# Fitting a nanobody to the edge of a cupin domain

This site mixes two kinds of chemistry. A strand near the target's N-terminus offers bare backbone and closely spaced opposite charges, while the neighboring surface is largely nonpolar. A binder has to satisfy the polar groups and cover the hydrophobic ones in a single pose.

The target is an (S)-ureidoglycine aminohydrolase cupin domain-containing protein from Dietzia lutea, possibly just one domain of it. All structures and effects on binding here are a prediction model's presumably sensible estimates, and none has been measured.

Target sequence: MTYPDARIISGDPAAVGLRLFQSDDGRVASGFARHAPSEVWIELPVDEVLLCLEGHVTITPDEGEPVDVRPGELVWLPAGTNATWRFHETTVDVFNVVKRAQA

Starting nanobody: QVQLVQSGGGLVQAGGSLRLSCAASVRLSDLTAMGWYRQAPGKQRELVADIRRGGSTNYADSGKGRFTISRDNAKNTVYLQMNRLKPEDTAVYYCHAQEGGWYPKFAWGQGTQVTVSS

Numbering is sequential along each chain, with no antibody scheme. Target residues are labeled as such, and all others belong to the nanobody. Each variant is built on and compared with the parent, the best design so far.

At the start, framework Y37 hydrogen-bonds to the backbone of target I8. In CDR2, D50 pairs with target R7 and R52 with target D5, while CDR3 supplies much of the packing.

## 1. T32V and W102P

Together, T32V and W102P are predicted to be deleterious. In the parent, T32 in CDR1 only grazes target D5, while W102 in CDR3 spreads across target residues including A29 and V97. Proline offers far less surface and constrains the loop, a possible reason why the variant has no reliable pose.

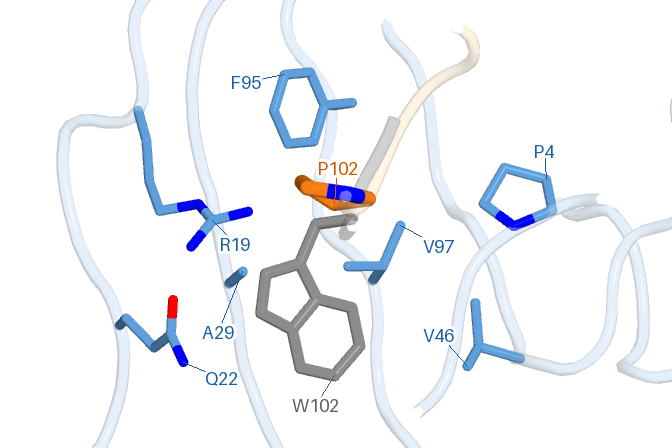
W102P near target A29, V46, F95 and V97, with the old side chain gray, the new one orange and target residues blue. These views use one predicted model apiece and draw its polar contacts as dashes; the text follows the consensus of the predictions, so the two can differ.

## 2. T32S and Y103E

The pair T32S and Y103E is predicted to be damaging, and the model cannot place it confidently. Neither original residue does much, with Y103 just brushing target A15. The cost may come from bringing a carboxylate near target F95 and D93, though the serine could contribute.

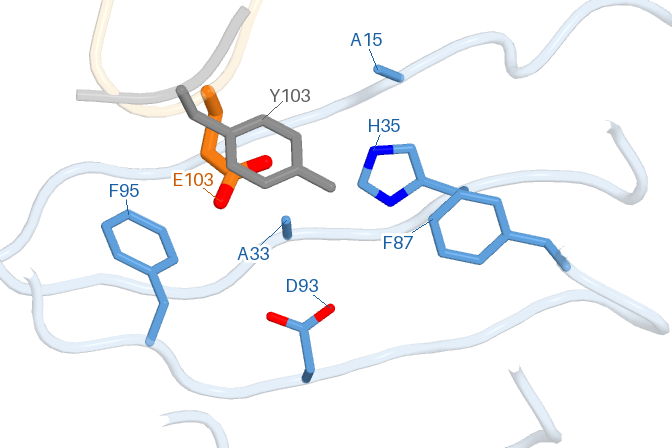
Y103E near target A15, A33, D93 and F95.

## 3. R52G and W102F

Combining R52G with W102F is predicted to be deleterious. Glycine cannot replace R52's salt bridge to target D5 or its hydrogen bond to the backbone of target A6, and phenylalanine shrinks the ring at 102. Either could explain the uncertain docking.

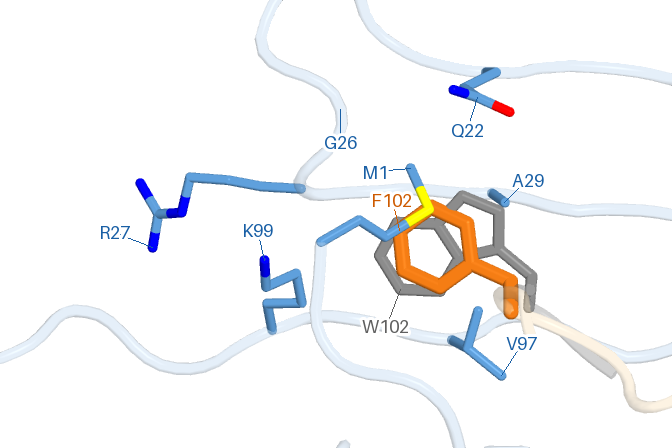
W102F near target Q22, A29, V97 and K99.

## 4. D50N, R52K, G100S and F106D

D50N, R52K, G100S and F106D are jointly predicted to be damaging, with no dependable pose. D50N removes the charge that pairs with target R7, and F106D puts an acid where a ring covers target A6, I8 and P13. Both are plausible costs, but neither can be separated from the milder changes.

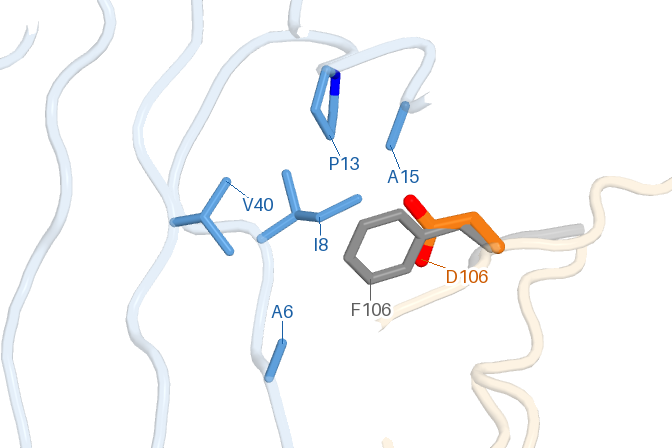
F106D near target A6, I8 and P13, with the variant laid onto the parent's pose.

## 5. T32V

On its own, T32V is predicted to be deleterious. Valine swaps a hydroxyl for a methyl at a position that scarcely reaches target D5, yet the model no longer settles on a pose. So slight a contact does not explain the result.

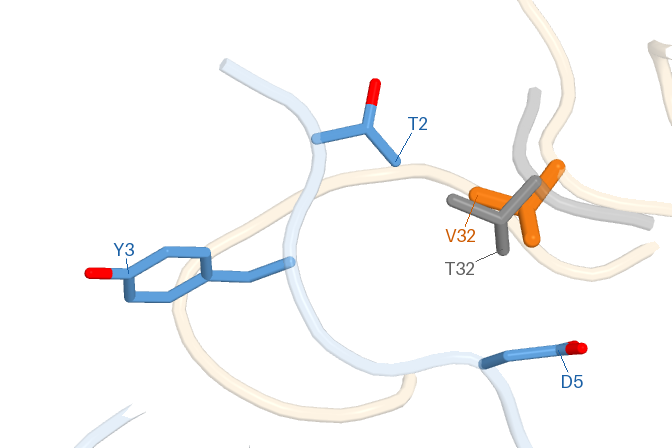
T32V near target T2, Y3 and D5.

## 6. G100A

G100A is predicted to be beneficial and becomes the parent. Where the CDR3 glycine hardly meets target Y3, alanine packs against it. T32 also settles against target D5 and Y103 against target F95, although framework L47 leaves target R7. The methyl probably adds useful surface and may steady the loop.

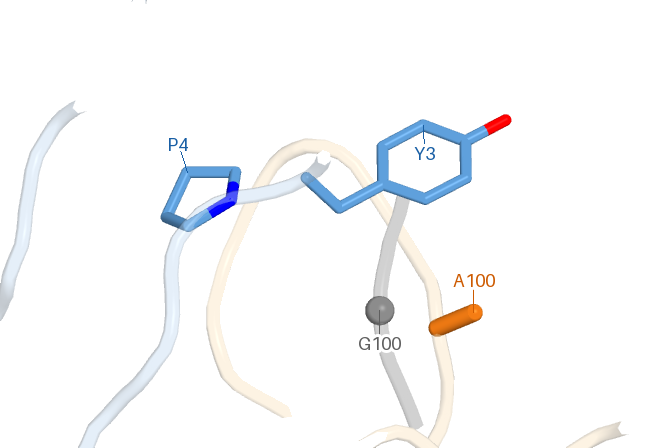
G100A beside target Y3 and P4.

## 7. S29D, T32V and R52K

The combination of S29D, T32V and R52K is predicted to be damaging, so the G100A parent stays. There, S29 has no lasting contact, T32 rests on target D5, and R52 hydrogen-bonds to the backbone of target A6. Without a trustworthy pose for the variant, the cause remains open.

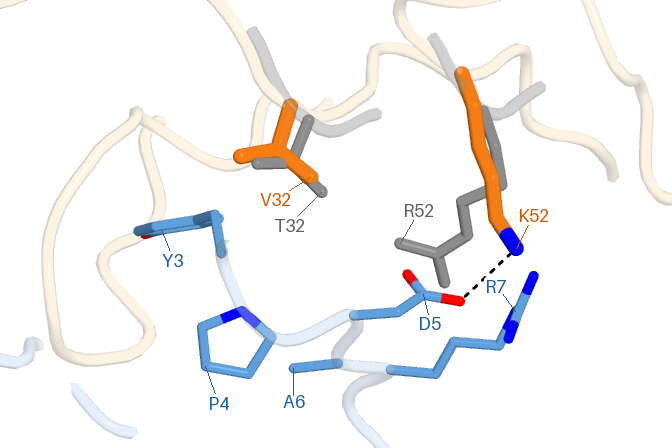
R52K and T32V near target Y3, D5, A6 and R7.

## 8. A33K, W102Y and Y103I

A33K, W102Y and Y103I together are predicted to be advantageous, and all are carried forward. In CDR1, A33 makes no steady contact, whereas K33 forms a salt bridge with target D5 and hydrogen-bonds to the backbone of target A6. R52 gives up that backbone bond, and D50 loses its pairing with target R7.

Y102 keeps much of the tryptophan's packing, on target Y3, A29, V46 and V97. I103 loses the tyrosine's backbone bond to target G17 but covers target A33 and F95. The lysine is an appealing explanation, though it is not tested alone.

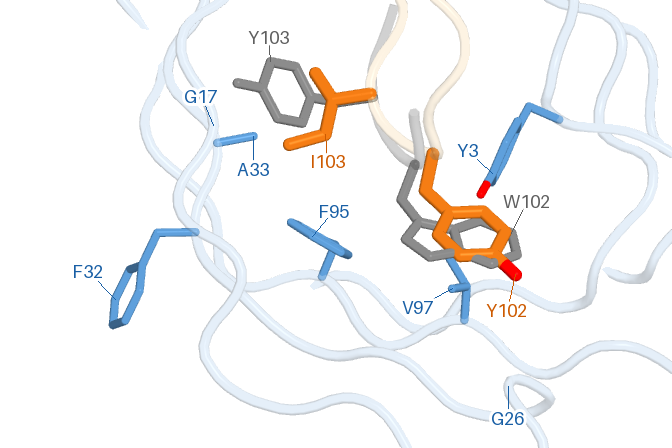
W102Y and Y103I near target Y3, G17, A33, F95 and V97.

## 9. Q98R and I103N

Q98R with I103N is predicted to be strongly deleterious, and no convincing pose emerges. In the parent, Q98 in CDR3 hydrogen-bonds to the backbone of target P4 and A6, and I103 lies on target A33 and F95. Arginine may fit those backbone groups poorly, and asparagine makes a hydrophobic contact polar.

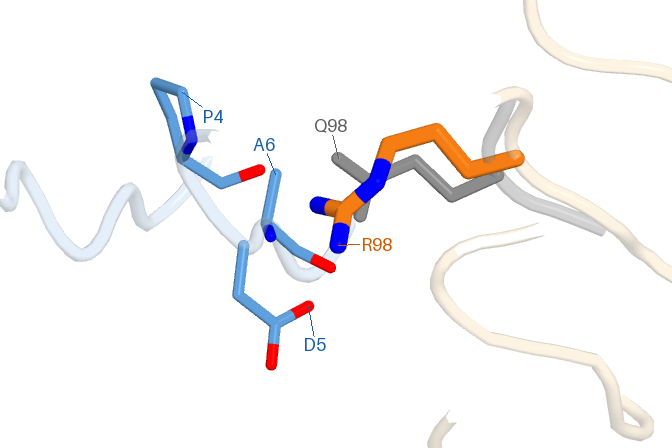
Q98R near target P4, D5 and A6, with the variant laid onto the parent's pose.

## 10. K105T

K105T is predicted to be neutral and is not adopted. The CDR3 lysine skims target A15 and G17, while threonine packs on target A15. That small extra contact appears to count for little in this parent.

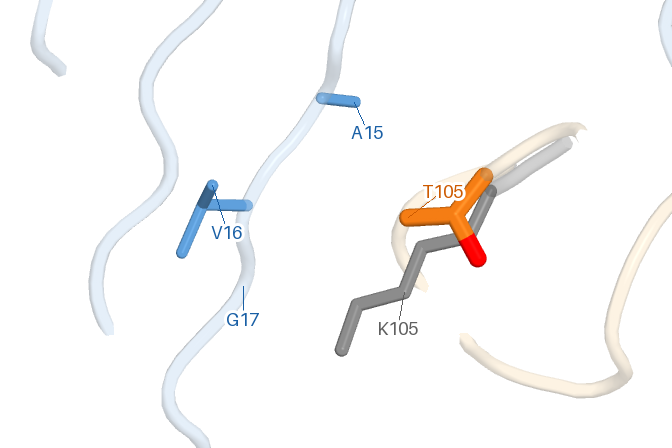
K105T beside target A15, V16 and G17.

## 11. R52K and N58Y

Pairing R52K with N58Y is predicted to be beneficial, giving a new parent. K52 keeps the salt bridge to target D5 but drops arginine's link to target E43. Further along CDR2, Y58 packs on target R7, which asparagine scarcely reaches. An aromatic face suits arginine's flat, charged end, so this may be the gain, although the mutations are not separated.

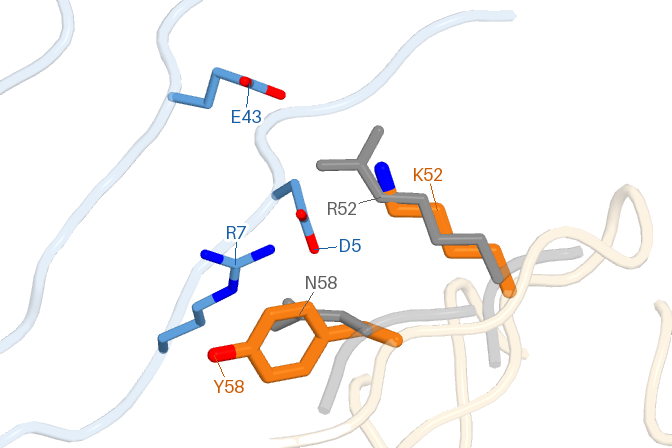
R52K and N58Y near target D5, R7 and E43.

## 12. H96I and K105T

H96I plus K105T is predicted to be advantageous, and both are kept. At the base of CDR3, I96 lightly touches target I8, where histidine has no steady contact. T105 again packs on target A15. Its earlier neutrality hints at a role for I96, but the parent has since changed, and these modest contacts do not settle the matter.

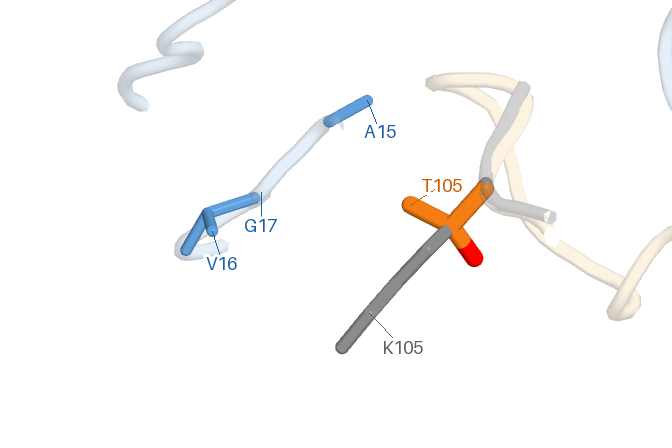
K105T beside target A15, V16 and G17.

## 13. T32M, P104G and F106V

T32M, P104G and F106V are collectively predicted to be severely damaging, leaving the pose unresolved. T32 is marginal in the parent, but P104 packs on target A6 and I42, and F106 on target A6, I8 and P13. Shrinking both probably strips hydrophobic cover from the strand, and glycine may also loosen CDR3.

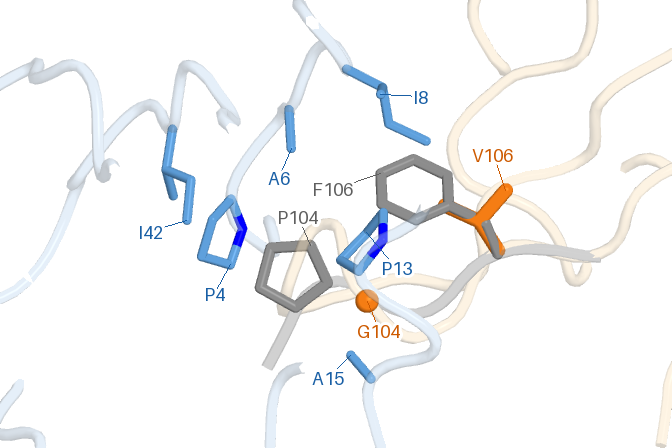
P104G and F106V near target A6, I8, P13 and I42, with the variant laid onto the parent's pose.

## 14. Q98R and A100L

Introducing Q98R and A100L is predicted to be strongly deleterious. R98 holds the backbone bond to target P4 but loses glutamine's bond to target A6 and its packing on target D5 and A6. L100 still meets target Y3, but Y102 no longer does, and framework R45 loses its backbone bond to target G11. Both variants carrying Q98R fare badly, which casts suspicion on it without clearing the leucine.

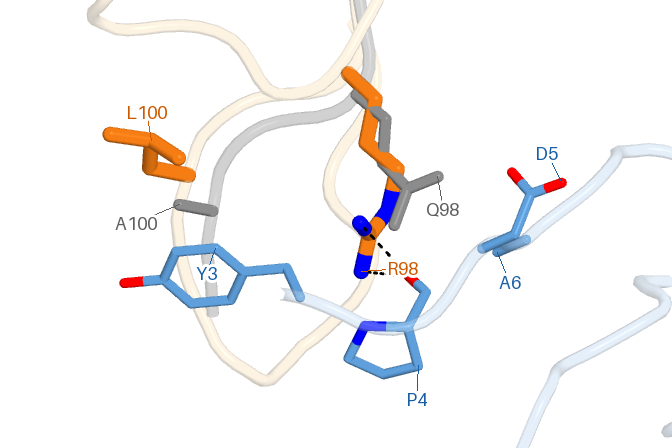
Q98R and A100L near target Y3, P4, D5 and A6.

## 15. D30R, T32V, A100N and Y102W

D30R, T32V, A100N and Y102W as a group are predicted to be beneficial, and all enter the parent. Position 30 still has no steady contact, V32 stays peripheral, and N100 packs on target Y3 as alanine does. The restored W102 retains target Y3 and V97, trading target M1 and A29 for P4 and V46.

Its broader ring may fit better, but no mutation can take the credit alone. T32V is unfavorable by itself in the starting design, so its effect either depends on context or is outweighed here.

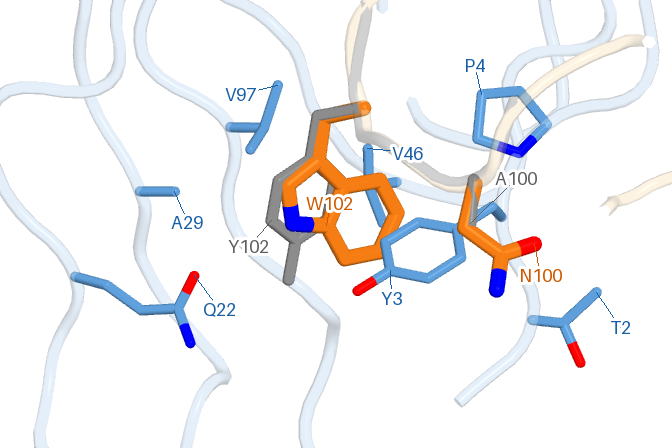
Y102W and A100N near target Y3, P4, V46 and V97.

## 16. F106L

The single mutation F106L is predicted to be deleterious. Phenylalanine spans target A6, I8 and P13, whereas leucine reaches only target I8. Q98 and P104 lose packing too, and new salt bridges from D50 and K52 do not make up for it. Hydrophobicity alone seems insufficient here, and the breadth of the ring probably matters.

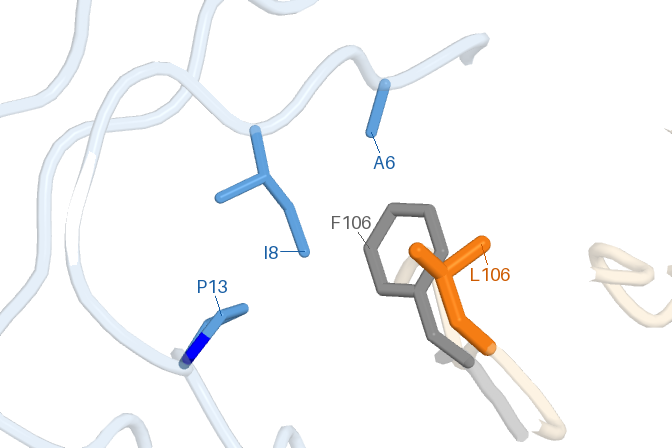
F106L beside target A6, I8 and P13.

## 17. K33R, I103R and T105W

The set K33R, I103R and T105W is predicted to be highly damaging. R33 keeps the backbone bond to target A6 but loses the salt bridge to target D5. R103 leaves target A33 and forms salt bridges with target E48 and D93, while W105 shifts from target A15 to G17 and F95. Y58 also comes off target R7. The new ion pairs may not repay the cost of desolvating them and weakening the hold on the strand.

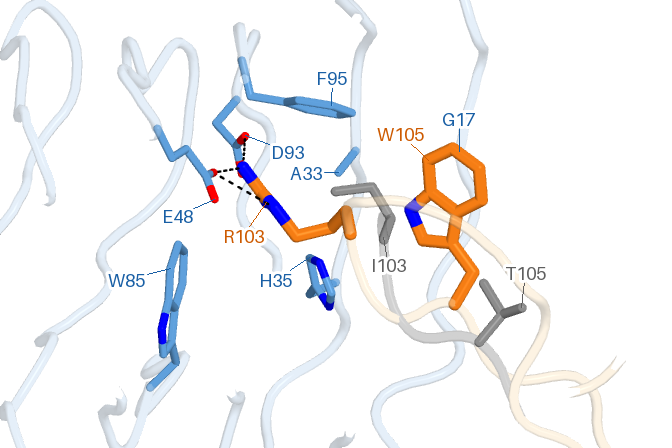
I103R and T105W near target G17, E48, W85, D93 and F95.

## 18. Y58L and F106P

Y58L with F106P is predicted to be strongly deleterious. L58 has no steady contact where tyrosine lies on target R7, and P106 keeps target I8 and P13 but misses target A6. Q98 again loses its packing, echoing F106L and suggesting that the phenylalanine helps seat other CDR3 residues.

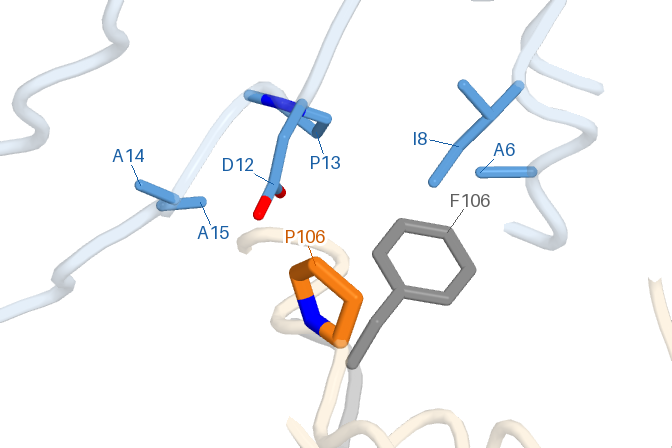
F106P near target A6, I8 and P13.

## What the target wants from a binder

The best design overall is variant 15. It has a confidently modelled interface and is predicted to be much more favorable than the start. It carries D30R, T32V, A33K, R52K, N58Y, H96I, G100N, Y103I and K105T, with tryptophan back at 102.

Final nanobody: QVQLVQSGGGLVQAGGSLRLSCAASVRLSRLVKMGWYRQAPGKQRELVADIKRGGSTYYADSGKGRFTISRDNAKNTVYLQMNRLKPEDTAVYYCIAQENGWIPTFAWGQGTQVTVSS

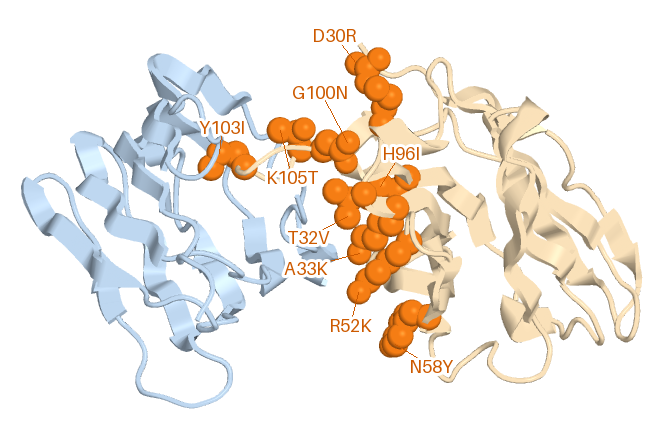
The whole final complex, with the target pale blue, the binder pale orange and side chains that differ from the start as orange spheres.

The predictions favor a polar grip on the target's N-terminal strand. Lysines at 33 and 52 pair with target D5, while K33, Q98 and Y37 hydrogen-bond to the exposed backbone. Tyrosine at 58 covers target R7.

Around that grip, they favor close packing from CDR3. Position 100 suits a compact side chain against target Y3, and 102 a large aromatic reaching target Y3, V46 and V97. I103 covers target A33 and F95, P104 meets target A6 and I42, and F106 spans target A6, I8 and P13. The evidence is most direct at 100 and 106, where single mutations change the outcome.

The predictions disfavor replacing F106 with something smaller. With less certainty, since these changes come only in combinations, they also disfavor arginine at 98, charged or small polar residues at 103, and losing the rings at 58, 102 or 104. Extra salt bridges appear to be a poor trade when they come at the expense of contacts along the strand.